Substitutions in a minibinder against an RNA polymerase sigma factor

The surface of this DNA-directed RNA polymerase sigma factor posed a problem of mixed chemistry. Nonpolar side chains lay among charged and amide groups on helices and loops, so a binder had to cover the former without stranding the latter away from water or a partner.

Target sequence: MERLNEVYLIRRVKEEQDMEALHELVERYRPLINGAKLNFFIRNFDNDDWEQEALIMCYQSCCTYDEKRANSFGAYYRTKFYNHLRSLLRYELAQKRTSFTKAISYDNVVHKNLIKEEVEEMQITPRKEMYQKFINKLSEKEVIALKIFLGELTIEEASKKTNYSRYQLLQAKARCKAKMRKELF

Starting minibinder, 71 residues: MSKSERVKEFKEKLLALVEEHHNKNMEIWKEYMESDPDSPKEFKKFMRKVLKALKVFLKKFRQIVKDLDFS

Folding the sequences together gives this model.
């Protein structure tokens, strides 16, 4: 069927608070959200928290977007989402400073350095381990399925090049997708 | 080369790529923290660099997958 255009979706969200239109807009910008999730760790922030913040920021973007004053809606939403992520990171830093100050006495230089080190640890390290875990779990069949999933090989080509049936490859693709969701998200 | 050896080499290339990507992200983060981390302009620059690095990582990941041959 025909896809609804973006201008129509924005209008439905802004004027009618259409939550289905809002979810569709967020889905169109999913690569932006997933990119941020892959590269940031915000303590106590699970997938539902990320989804809620993405929806909130998209809703606010629909309400404040002015086509005459901004480039595209995508650029506007990206900017608001970036600014929101920065606010979340600053909130997390403020909570760490408060807890650290209460728990550890009295050296502003030591306090500042310890907060900096914790933020660095929080933002990067868990994502490396998730990638390593995913890679280490791949079987030969799942590597073929990964090629199909990434569009480097069709199911038809894979079936001709291997001893696997189309059915076997479809099942392997589903398992690879599930493994990616479990280990990477 | 056997299929098993090809898969092992493939995994080693991917693990090396993951390490490279991690080190790049650590560089970008350190640059941001050494600038003015409270500046909205510096945060936007940081996020742009993070997303650009992710794009490079995904291109290299796809290339490693593409180069693996089961012939």
């Amino acid at each position: 069927m025909e896809r609804l255009n973006e201008v129509y979706l924005i209008r439905r969200v802004k004027e009618e608070q259409d939550m289905e239109a809002l979810h569709e807009l967020v889905e169109r910008y999913r690569p932006l959200i997933n990119g941020a999730k892959l590269n940031f760790f915000i303590r106590n922030f699970d997938n539902d928290d990320w989804e809620q913040e993405a929806l909130i920021m998209c809703y606010q973007s629909c309400c404040t977007y002015d086509e005459k004053r901004a480039n595209s809606f995508g650029a506007y939403y990206r900017t608001k989402f970036y600014n929101h992520l920065r606010s979340l990171l600053r909130y997390e830093l403020a909570q760490k400073r408060t807890s650290f100050t209460k728990a550890i006495s009295y050296d502003n230089v030591v306090h500042k350095n310890l907060i900096k080190e914790e933020v660095e640890e929080m933002q990067i390290t868990p994502r490396k381990e998730m990638y390593q875990k995913f890679i280490n779990k791949l079987s030969e069949k799942e590597v073929i399925a990964l090629k199909i999933f990434l569009g480097e090989l069709t199911i038809e080509e894979a079936s001709k090049k291997t001893n696997y049936s189309r059915y076997q490859l479809l099942q392997a693709k589903a398992r690879c997708k599930a493994k990616m969701r479990k280990e990477l998200f | 080369m056997s299929k098993s050896e090809r898969v092992k080499e493939f995994k080693e290339k991917l693990l090396a790529l993951v390490e490279e990507h991690h080190n790049k992200n650590m560089e970008i983060w350190k640059e941001y923290m050494e600038s003015d981390p409270d500046s909205p302009k510096e945060f936007k620059k940081f996020m742009r660099k993070v997303l650009k690095a992710l794009k490079v990582f995904l291109k290299k990941f796809r290339q490693i997958v593409k180069d693996l041959d089961f012939s």

All structures were predicted, and each effect reflected a computed interface score rather than a measurement. Every variant was made from the template, meaning the best design up to that point. Residues belong to the binder unless marked as the target's.

1. L54F replaced a leucine in helix 2 whose contacts were unknown, because the starting design could not be placed reliably on the target. Predicted binding was greatly improved, and the variant became the template. Phe54 lay against target Leu38 and Asn39, suggesting that the larger, flat side chain helped the binder settle into a defined position.

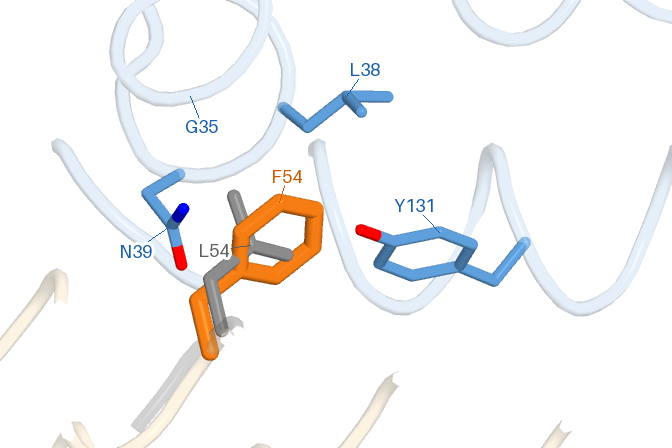
L54F is shown with the old side chain in gray, the new one in orange, and target Gly35, Leu38, Asn39 and Tyr131 in blue. Each close-up shows one of several predicted models, with close polar atoms joined by dashes; the text follows the consensus of the predictions, so the two can differ.

2. L15M changed a helix 1 leucine that touched target Gln132 and Ile135. Predicted affinity fell, and Leu15 was retained. Methionine reached the same partners, while Asn25 exchanged packing with target Ile124 for a hydrogen bond to target Asn39, and Lys3 left target Glu140. The flexible chain may have fitted less snugly than branched leucine.

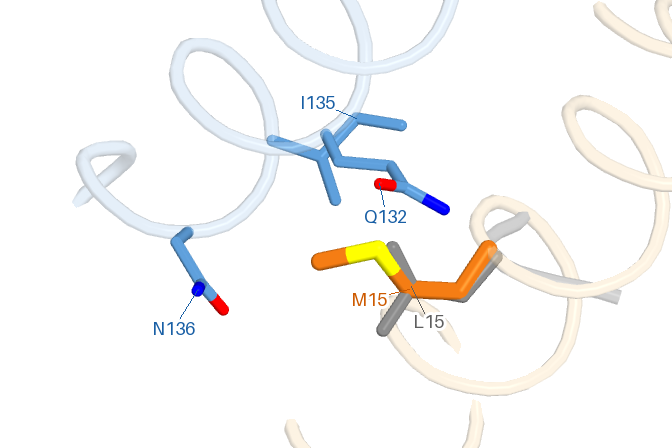
L15M is shown beside target Gln132, Ile135 and Asn136.

3. P40K exchanged a helix 2 proline that rested against target Arg86. Predicted binding was essentially unchanged, and the template was kept. Lys40 found no stable partner, and contacts with target Ile124 and Thr125 lapsed elsewhere. The proline contact apparently contributed little.

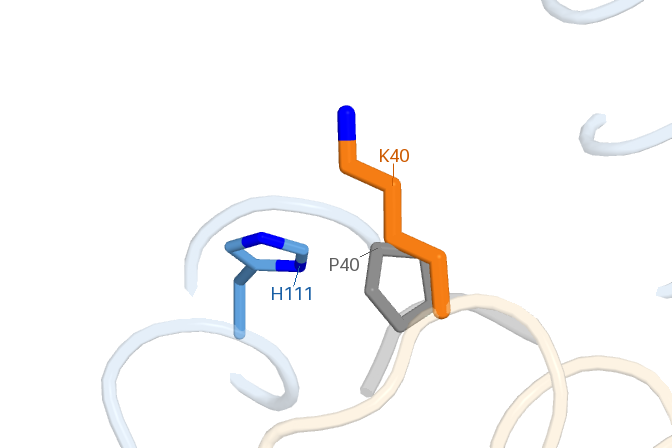
P40K is shown near target His111, with the old binder superimposed on the new pose.

4. D38Y altered a loop aspartate that formed a salt bridge with target Arg90 and a backbone hydrogen bond to target Arg86. The variant was far inferior by the score and was discarded. Tyr38 made no lasting contact, the binder shifted, and Phe43 parted from target Arg86. Removing the negative charge probably released an anchor for this pose.

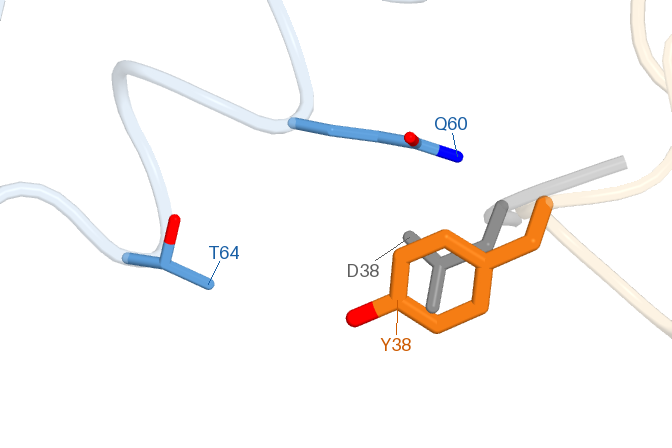
D38Y is shown near target Gln60 and Thr64, with the old binder superimposed on the new pose.

5. R62V shortened a helix 2 residue that only grazed target Leu150. Predicted affinity held about level, so Arg62 stayed. Valine packed against that leucine, a reasonable nonpolar pairing, but the closer contact brought no evident benefit.

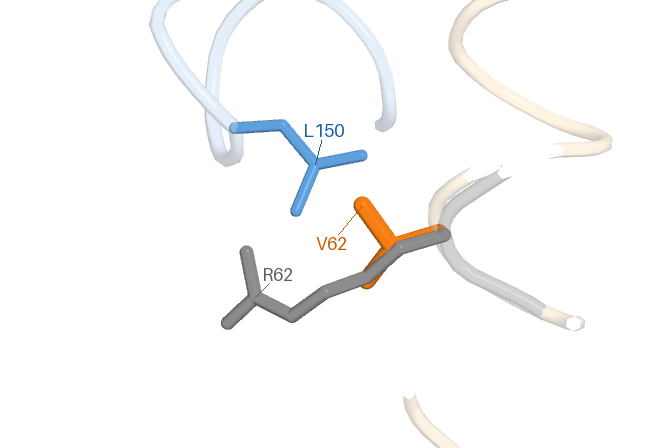
R62V is shown beside target Leu150.

6. F70V replaced a phenylalanine in the C-terminal loop that contacted target Val143, Ile144 and Lys147. Predicted affinity rose, and the substitution was carried forward. Val70 touched target Ile144, Lys147 and Thr162; elsewhere, Asn25 gained a hydrogen bond to target Asn39. A compact nonpolar group may have suited this patch better than a bulky ring.

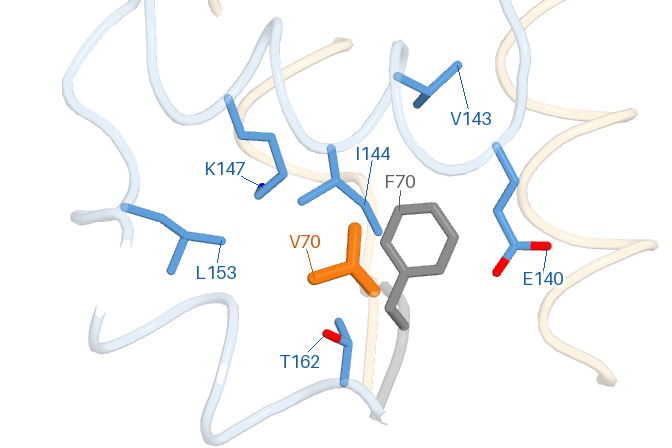
F70V is shown among target Val143, Ile144, Lys147 and Thr162.

7. F57Y added a hydroxyl to a helix 2 ring that lay against target Tyr131. Predicted binding was sharply reduced, and Phe57 was kept. Tyr57 had no consistent partner, and the binder moved, losing hydrogen bonds to target Asn39 and Arg86. The site plausibly lacked either room or a polar partner for the hydroxyl.

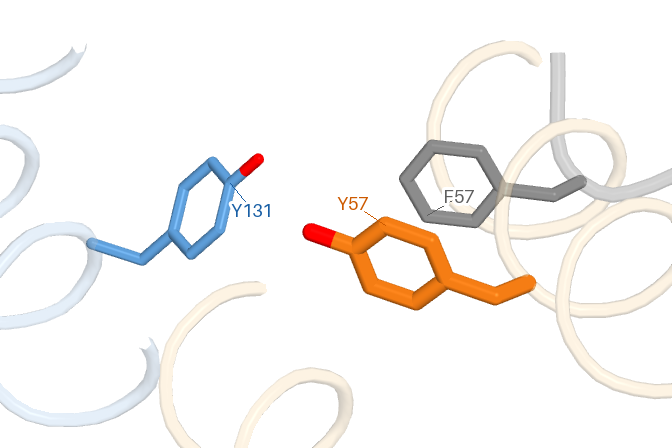
F57Y is shown beside target Tyr131.

8. L15V+W29F shrank two helix 1 residues: Leu15 had touched target Gln132 and Ile135, and Trp29 target Val119, Glu120 and Ile124. The pair was predicted to diminish binding greatly and was not adopted. Val15 kept only target Gln132, and Phe29 only target Val119. Lost nonpolar coverage was a likely cause, although the two effects could not be separated.

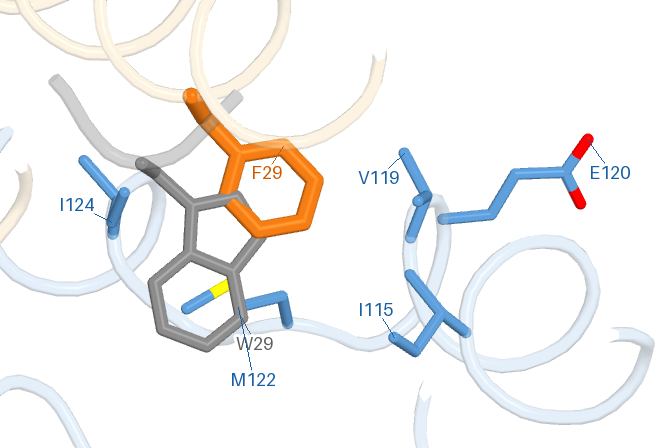
W29F is shown among target Ile115, Val119, Glu120, Met122 and Ile124.

9. V50H+L51G changed neighbours in helix 2, where Val50 had contacted target Asn39 and Phe40, and Leu51 target Gly35 and Tyr82. The variant was superior by the score and became the template. The binder took a different pose, with His50 against target Met19 and Gly51 just reaching target His23. His21 now hydrogen-bonded to target Glu20, Phe43 met target Tyr59, and Met47 met target Ile56, while hydrogen bonds to target Asn39 and Arg86 disappeared. The gain probably arose from this rearrangement, which this variant alone could not assign to either substitution.

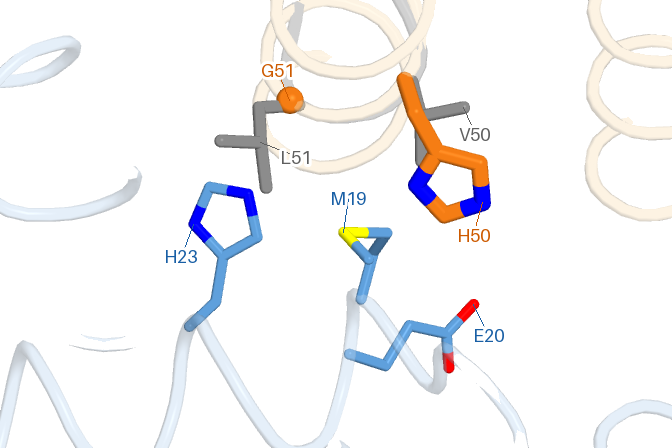
V50H+L51G is shown near target Met19, Glu20 and His23, with the old binder superimposed on the new pose.

10. K3L+K44G removed two lysines, Lys3 of helix 1 against target Glu140 and Lys44 of helix 2 against target Ile56. Predicted binding was much the same, and neither change was kept. Leu3 still met target Glu140, whereas Gly44 merely brushed target Gln52 and Ile56. New contacts elsewhere, including Val7 with target Val143, may have offset the lost packing.

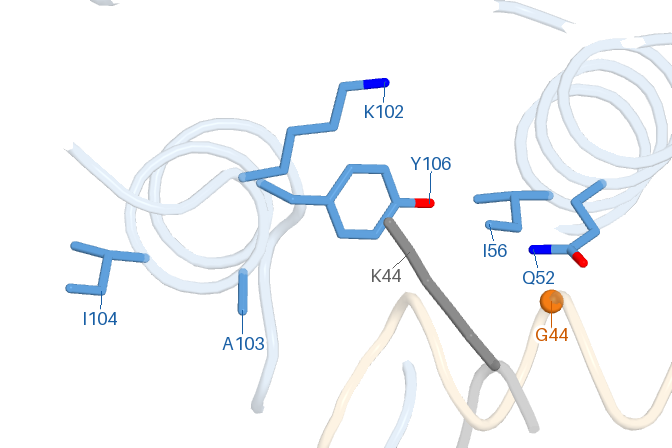
K44G is shown with nearby target residues, including Gln52 and Ile56.

11. P37L+V70D altered two loop residues: Pro37 had no regular partner, and Val70 touched target Ile144, Lys147 and Thr162. Predicted affinity fell steeply, and the template stood. The variant could not be positioned with confidence, leaving its contacts unknown. A charge beside target Ile144 could have been costly, but so could the loss of the proline's rigidity.

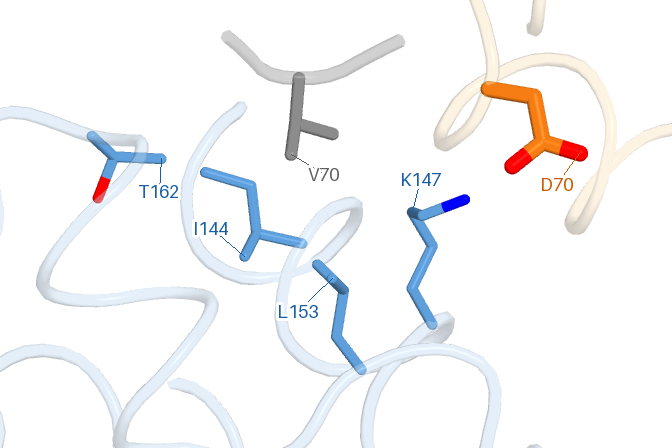
V70D is shown near target Ile144, Lys147, Leu153 and Thr162, with the variant superimposed on the earlier design's pose.

12. N25V replaced a helix 1 asparagine in marginal contact with target Glu20. The substitution was predicted to boost binding and entered the template. Val25 only skimmed target Glu20 and Ile124, but Trp29, Phe43 and Lys44 gained contacts with target Gln17, Met122 and Leu114, respectively. The benefit therefore seemed indirect, perhaps through closer seating of both helices.

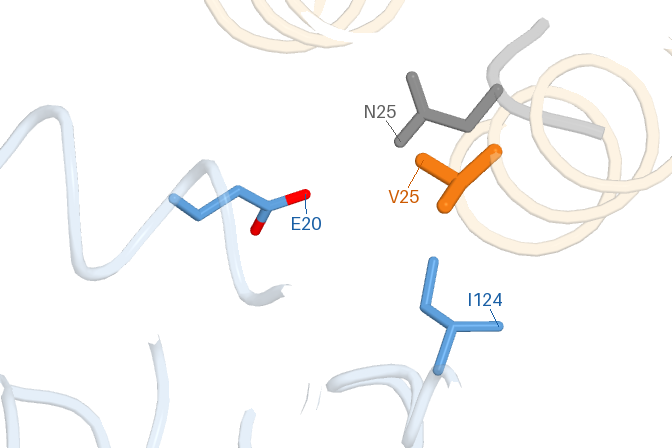
N25V is shown beside target Glu20 and Ile124.

13. K11L+F54V changed one residue in each helix. Lys11 had packed against target Ile135 and Leu138 and hydrogen-bonded to the latter's backbone; Phe54 had covered target Glu20 and His23. By the score, the variant was far inferior, and it was dropped. No reliable pose emerged. Loss of the lysine's hydrogen bond, the aromatic surface or both could have been responsible.

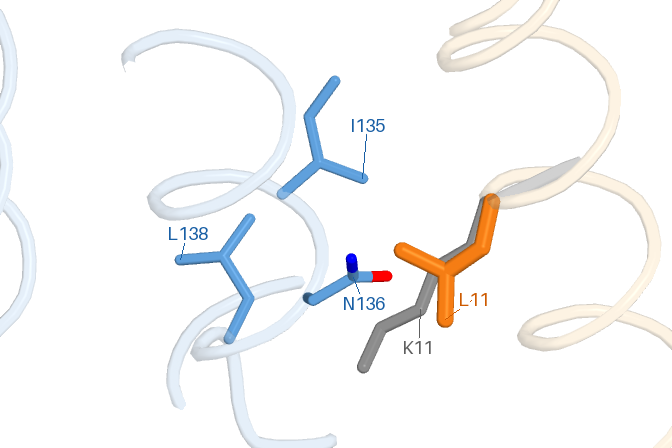
K11L is shown near target Ile135, Asn136 and Leu138, with the variant superimposed on the earlier design's pose.

14. H50V restored the original valine in helix 2, where histidine touched target Met19 and Glu20 and hydrogen-bonded to the glutamate. Predicted binding was greatly reduced, so His50 remained. Val50 returned to target Asn39 and Phe40, and the earlier links to target Arg86 and Arg90 reappeared. Because Gly51 was still present, the result implied that histidine itself was needed to hold the newer pose.

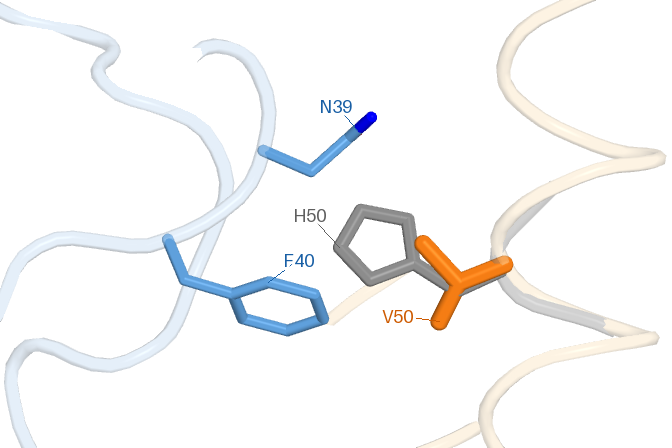
H50V is shown near target Asn39 and Phe40, with the old binder superimposed on the new pose.

15. S71G trimmed the C-terminal serine, which lightly touched target Lys161. Predicted affinity scarcely moved, and the template was retained. Glycine made the same glancing contact, suggesting that this side chain mattered little. Lys3 also lost its salt bridge to target Glu140 without evident net cost.

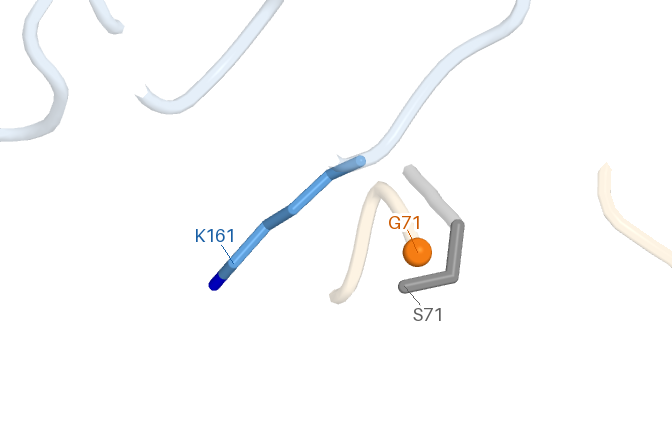
S71G is shown beside target Lys161.

16. H50D put aspartate in place of the helix 2 histidine that engaged target Met19 and Glu20. Predicted affinity fell markedly, and the variant was set aside. Asp50 held no persistent contact, the binder shifted, and His21 lost its hydrogen bond to target Glu20. Repulsion from that glutamate may have contributed, but neutral valine had also fared poorly, pointing to histidine's combination of packing and hydrogen bonding.

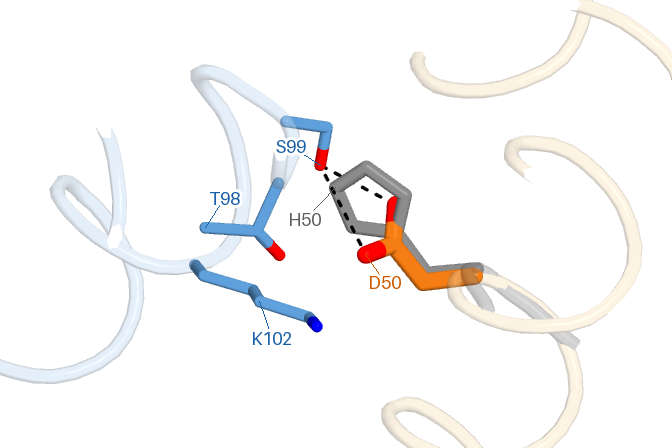
H50D is shown near target Thr98, Ser99 and Lys102, with the old binder superimposed on the new pose.

The best design carried N25V+V50H+L51G+F70V together with L54F. It was far superior to the start by the score, and its interface was predicted with confidence.

Final sequence: MSKSERVKEFKEKLLALVEEHHNKVMEIWKEYMESDPDSPKEFKKFMRKHGKAFKVFLKKFRQIVKDLDVS

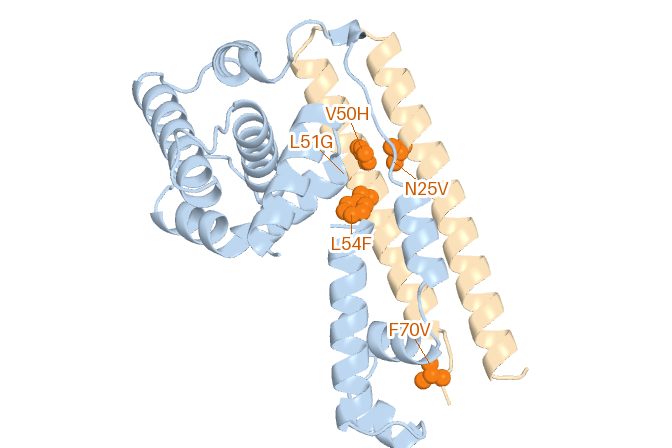
The final complex is shown with the target in pale blue, the binder in pale orange, and side chains that differ from the start as orange spheres.

Overall, the predictions favored broad packing secured by a few polar contacts. Around target Met19, Glu20 and His23, they favored a hydrogen-bonding histidine at position 50, accompanied by His21, Gly51 and an aromatic ring at 54. Along target Tyr131 to Ile135, they preferred phenylalanine at 57 and leucine at 15. Small nonpolar valine suited position 25, and also position 70 beside target Ile144 and Lys147. Lys11 at the backbone of target Leu138 and the large Trp29 ring across target Met122 to Ile124 appeared worth preserving, although each was changed only in a pair. Positions 3, 40, 44, 62 and 71 tolerated the substitutions tried. The predictions disfavored a hydroxyl on the ring at 57, methionine at 15, valine or aspartate at 50, shrinking 15 and 29 together and, less certainly, a negative charge at 70. Replacing Asp38 with tyrosine was also costly in the earlier pose, where it paired with target Arg90.